Nanobody design against an SCP domain-containing protein from Prostigmata

The site on this SCP domain-containing protein from Prostigmata is built mostly from loops, where arginines and lysines lie among tyrosines, prolines and aliphatic side chains. A binder has to accommodate positive charge, nonpolar surface and exposed backbone within one patch. All structures and outcomes here are predictions from a computational model, and none has been tested by experiment.

Target sequence: MLVQLLLTTIVFQVLQQPIKGQDCLSTHNYLRALHGTPPLEYDEGLERFALKRAQYMASTDIFEHPKRLRYGENLYWRKGSVPTCQDAVMNWYNEISLYQYSWPRYSPKTGHFTQIVWRDTQKIGCAAAQSPRTERIYIACNYYPPGNVRGFFKQNVAYPSYGQSSK

Starting nanobody: EVQLVESGGGLVQAGGSLRLSCAASGFTVSDYNMDWYRQAPGKQRVVVASIGTDGDTDYSNSVKGRFTISRDNAKNTVYLQMNSLKPEDTAVYYCAAMKTIEGGFYERYWGQGTQVTVSS

In silico complex, binder last:
């Protein structure tokens, strides 16, 4: 009985892929500062929500947003190596090269970037989990209030400050 | 036409209570995540309470235990009960509705706001 509880506990902890919330937060806030956007606050409630999201994807290998979600959400997966939160955040942010500042709107090709720098978003929480079947490591970050709100891209997605200086 | 109309704001002594109402027209509140925000002078607008379509609620740490968000679907109205008010609760309070269009893409509606002033 005691040995069974220890084995169950060890297996359960190994299946959860820990990421450092401070790495997620600091990477977001560095990028937001480049856009003149106020820093996010890390939220343990959103982190718990993100863990459930990551665990769902890891258990099912279904990589998609829920149909009804009151939080913003950025999703990432990798296999073959263990990602950091910075790896995920930089992958999302690099969508900036596709964002059309002259025609600010939602696009699934830029929605991760626009959520990262969304001015009105105040809170973030992130978590990761690994699929035992595919070995994919899923990362979820959740945001509140959500970004990517129709009609509000111009005031919420600023140019990076170095980009404004060069042009 | 979508409208959110807040009411119930005013001047109140510290330690007092107020009940804010947010009457919605042009949509059904039970289909939306509903929030209360506040904006103090010179400060950023911040969320203080939320209620999901499933009825689950969330609060900022500064108001937890003092404020209660609720929803009356028959009246298409959302409420914020504010108890044990403090001078730092002084702000314009806004009702907001948020709907998921698709994962990662949302639609938001704002009310005009109602002033709450808490005197010491």

Residues are numbered sequentially along each chain, not by an antibody scheme. Each variant is made from, and compared with, the baseline, meaning the best design up to that point.

F105E, in CDR3, likely leaves the binder neither tighter nor looser than the starting baseline. Like phenylalanine, glutamate lies against target Y106 and R150, and it adds a salt bridge to R150. That charge pair may only repay the cost of taking a carboxylate out of water. The mutation is not kept.

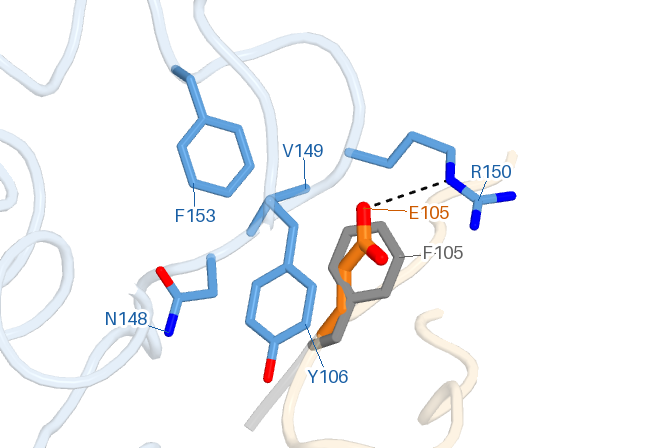
F105E, with the old side chain in gray, the new one in orange, and target Y106, N148, V149, R150 and F153 in blue. Dashes in these pictures mark polar contacts in a single prediction; a bond that most other predictions lack is treated as absent in the text.

T100N, in CDR3, is predicted to make the binder bind better. Both side chains hydrogen-bond to the backbone of target L69, but asparagine also rests against target R68 and L69. Binder S50 gains a hydrogen bond to target Y144, while binder I101 leaves target R150. The closer fit plausibly explains the gain, and this variant becomes the baseline.

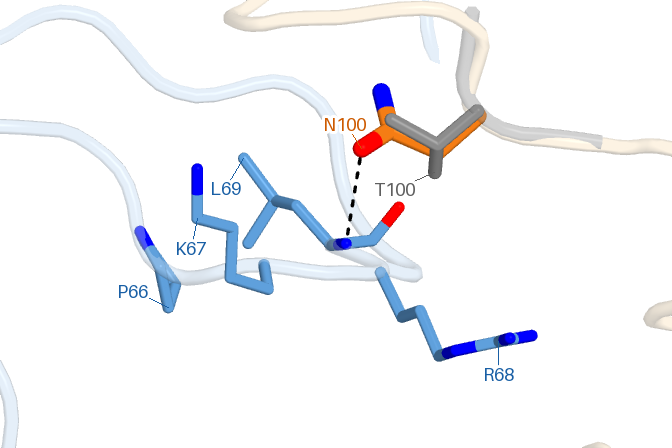
T100N beside target P66, K67, R68 and L69.

The F105L variant and the baseline are expected to bind about the same. Leucine covers target Y106 and R150 as phenylalanine does, which suggests that this contact does not need an aromatic ring. The baseline keeps F105.

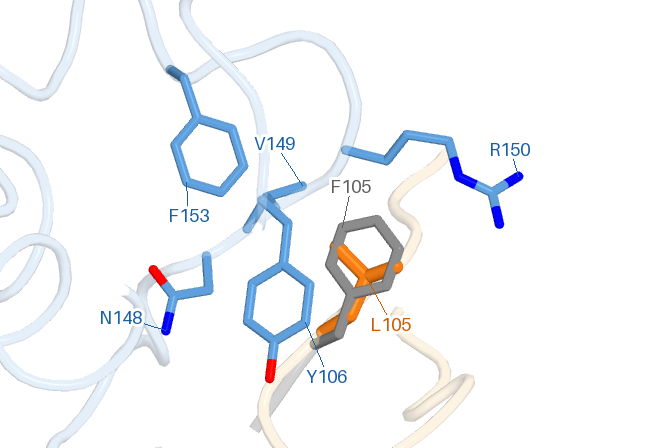
F105L with target Y106, N148, V149, R150 and F153.

With G52S, in CDR2, modelled target engagement is reduced. Glycine only grazes target R70, whereas serine presses against it, and R70 loses its packing with binder N33 and a backbone hydrogen bond with binder D56. Even a small side chain may crowd the arginine away from better partners. G52 stays.

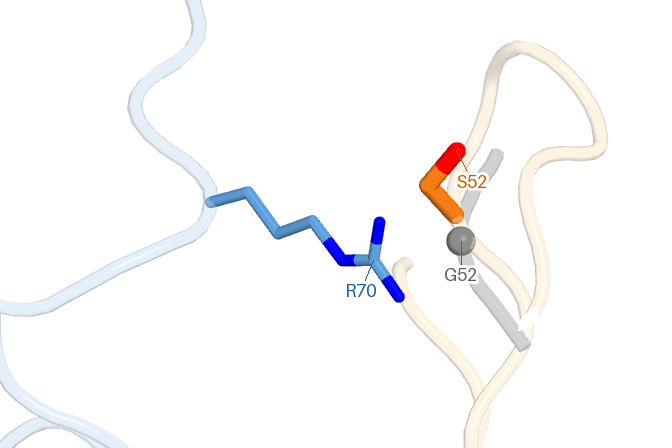
G52S next to target R70.

Combining N33D in CDR1 with D56W in CDR2 gives a large predicted loss in affinity. Asparagine lies against target R70, but aspartate makes only glancing contact with R68 and R70. Tryptophan touches R70 without the salt bridge and backbone hydrogen bond of D56, and binder S50 also loses its bond to R70. Disruption around this arginine is the likely cause, though the two mutations cannot be separated. Neither is kept.

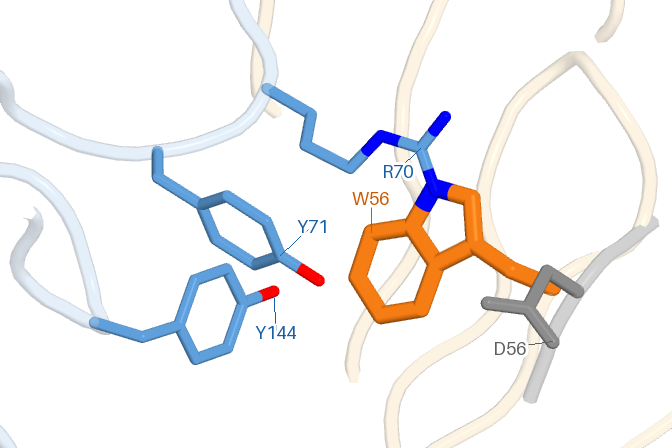
D56W with target R70, Y71 and Y144.

For binder Y106W, in CDR3, computed affinity is greatly increased over the baseline. Tyrosine hydrogen-bonds to the backbone of target L69 and Y71 and contacts G72, P146 and V149. Tryptophan gives up those bonds and G72, but spreads across target L69, R70 and Y71 while holding P146 and V149. The main-chain bonds to target N148 and R150 persist. The larger ring seems to bridge the two target loops more fully, and this variant becomes the baseline.

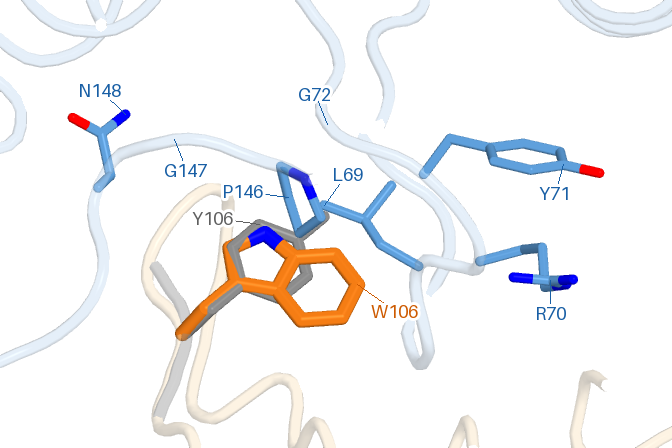
Binder Y106W among target L69, R70, Y71, G72, P146, G147 and N148.

M98I with F105L, both in CDR3, is predicted to make a tighter binder. Isoleucine meets target P146 as methionine does, and leucine keeps the contacts with target Y106 and R150. New hydrogen bonds link binder N33, R45 and G104 to target Y144, Q122 and Y106 respectively, while G104 loses one to target N148. The stiffer, branched isoleucine may help seat the loop, but this variant alone cannot assign the credit. Both mutations enter the baseline.

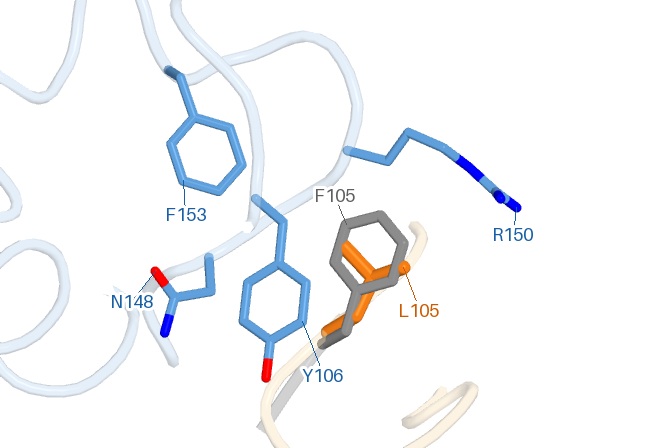
F105L beside target Y106, N148, R150 and F153.

Binder W106F is expected to make it bind worse. Phenylalanine retains target L69, P146 and V149 and picks up G72, but no longer reaches R70 or Y71. Binder K99 also comes close to the like-charged target R68. The smaller ring apparently spans the site less well, so W106 stays.

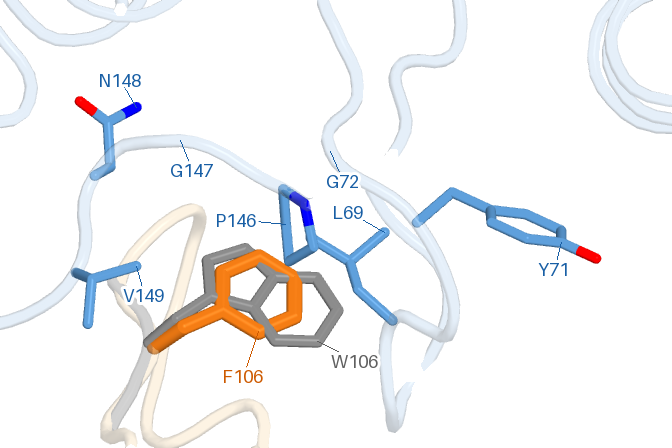
W106F among target L69, Y71, G72, P146, G147, N148 and V149.

The variant with D31Q and I98V binds about the same as the baseline in the model. Position 31, in CDR1, has no lasting contact with the target as either residue. Valine only brushes target Y144 and P146, where isoleucine sits against P146, so a smaller branched residue appears tolerable. Neither mutation is carried forward.

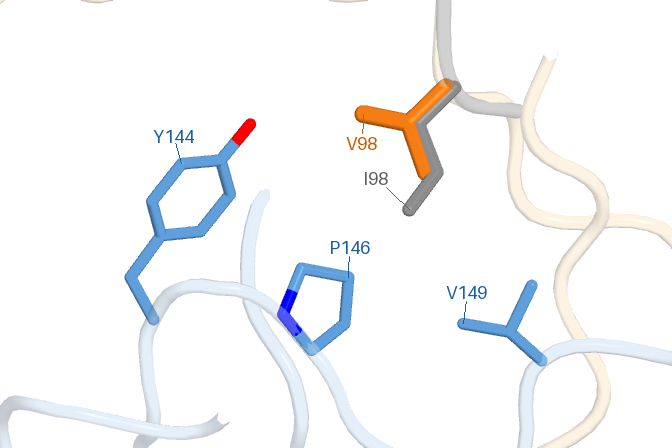
I98V with target Y144, P146 and V149.

With binder W106I, predicted target engagement is sharply reduced. Isoleucine preserves the main-chain bonds and the contacts with target L69, P146 and V149, but loses R70 and Y71. Framework residues R45 and V47 also lose their backbone hydrogen bonds to target Q122. Being hydrophobic seems insufficient here, perhaps because a short branched chain cannot replace a broad, flat ring. The baseline is unchanged.

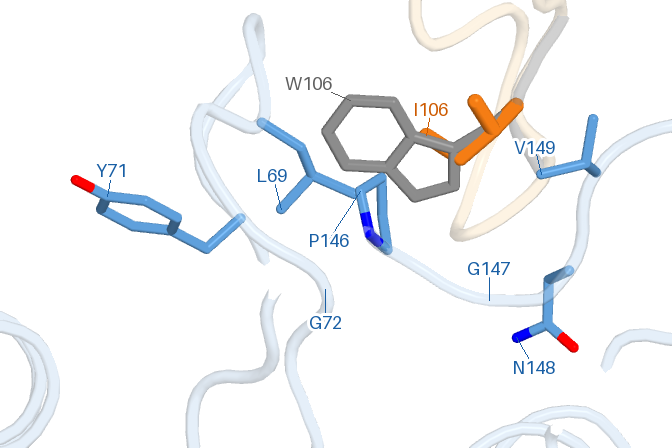
W106I among target L69, Y71, G72, P146, G147, N148 and V149.

Pairing D56W with W106Q gives a predicted loss in affinity. Position 56 gives up its salt bridge to target R70. Glutamine touches target L69 and hydrogen-bonds to its backbone, but lacks the packing of tryptophan against R70, Y71, P146 and V149. The binder shifts on the target, and its D54 forms a salt bridge to R70. With two mutations and a changed pose, the loss cannot be apportioned. Both are dropped.

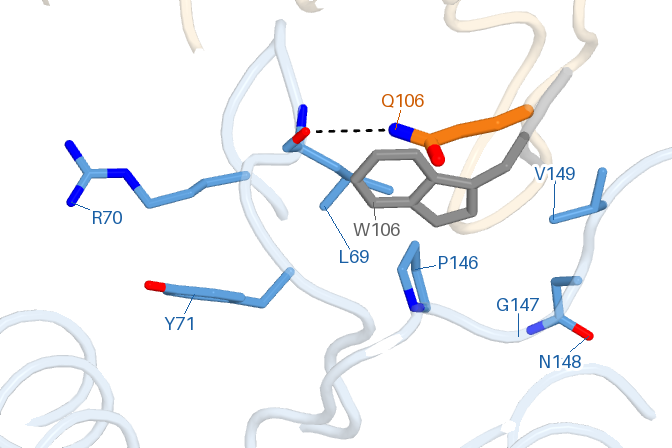
W106Q among target L69, R70, Y71, P146, G147, N148 and V149.

For the reversion L105F, computed affinity roughly matches the baseline. Either residue lies against target Y106 and R150. Since undoing F105L costs nothing evident, the earlier gain from M98I with F105L probably comes from M98I. The baseline keeps L105.

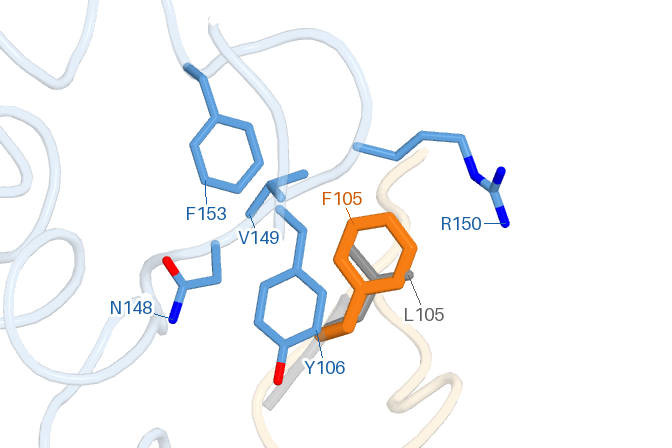
L105F with target Y106, N148, V149, R150 and F153.

G52S, made again on the present baseline, is predicted to give a looser binder. This time serine, like glycine, hardly meets target R70, so its own contacts do not explain the result. Nearby, binder N33 loses its packing against R70 and its bond to target Y144, and binder S50 loses its bond to R70. As before, serine seems to disturb the arginine's other partners. G52 is retained.

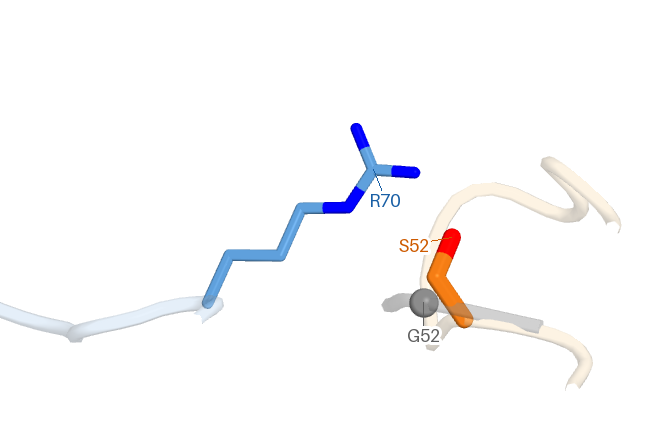
G52S beside target R70.

D35E in CDR1, together with L105N, is expected to make the binder bind worse. Glutamate keeps the hydrogen bond and packing that aspartate has with target Y144, although binder N33 loses its bond to that tyrosine. Asparagine at 105 still touches target Y106 but no longer R150. Either the longer acid or the lost arginine contact could be responsible, and neither mutation is kept.

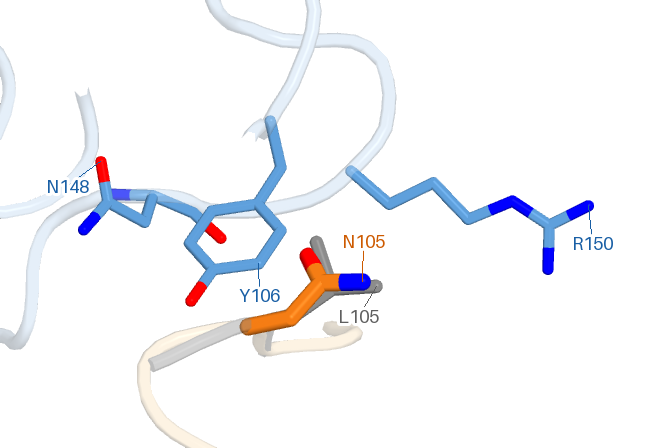
L105N with target Y106, N148 and R150.

The N33R variant is modelled as binding much more weakly than the baseline. Asparagine lies against target R70 and hydrogen-bonds to its backbone and to target Y144. Arginine touches Y144 but makes neither bond and brings a positive charge close to R70, while binder S50 loses its contacts with both residues. Repulsion and bulk probably both contribute. N33 stays.

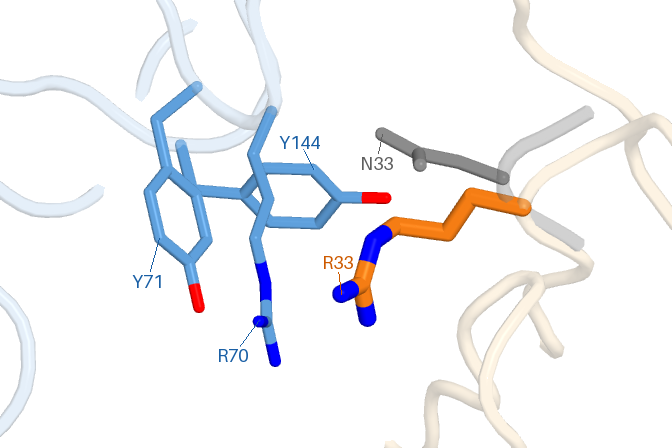
N33R with target R70, Y71 and Y144.

With S50F, in CDR2, predicted target engagement is greatly reduced. The serine hydrogen-bonds to target R70 and Y144, whereas phenylalanine can only lean on Y144. Binder N33 loses contacts with both, and the salt bridge from binder D58 to R70 gives way to one from D54. A bulky nonpolar ring seems to break up a close polar network. The mutation is not kept.

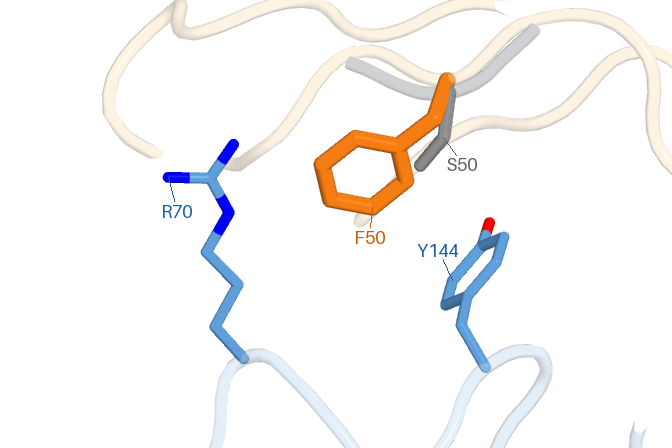
S50F with target R70 and Y144.

The best design overall carries M98I, T100N, F105L and Y106W, all in CDR3. It is predicted to bind far better than the starting nanobody, and its interface is modelled with confidence.

Final sequence: EVQLVESGGGLVQAGGSLRLSCAASGFTVSDYNMDWYRQAPGKQRVVVASIGTDGDTDYSNSVKGRFTISRDNAKNTVYLQMNSLKPEDTAVYYCAAIKNIEGGLWERYWGQGTQVTVSS

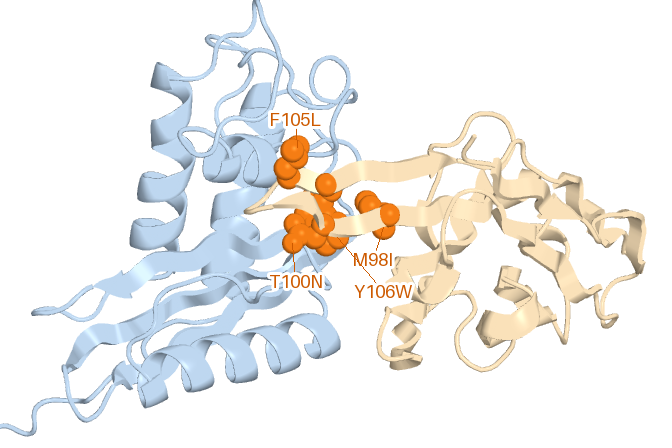
The whole final complex, with the target in pale blue, the binder in pale orange, and the side chains that differ from the start as orange spheres.

The predictions favor, above all, a broad aromatic side chain at binder position 106. Tryptophan there joins the target's L69 to Y71 stretch with P146 and V149, while its backbone pairs with target N148 and R150. Tyrosine, phenylalanine and isoleucine all fare worse. Nearby, the predictions favor asparagine at binder position 100, against target L69, and probably a branched aliphatic residue at 98, by target P146. Binder position 105 is permissive, accepting phenylalanine, leucine or glutamate, each of which reaches both target Y106 and R150.

Around target R70 and Y144, the predictions favor keeping the binder's small polar residues: N33 and S50 bonding to both, D35 bonding to Y144, and D56 and D58 pairing with the arginine, with glycine at 52 leaving room. The case for the aspartates is less direct, since D35 and D56 are changed only in double mutants and D58 not at all. The changes to avoid are a smaller side chain at binder position 106, a large positive one at 33, a bulky ring at 50, and even a serine at 52.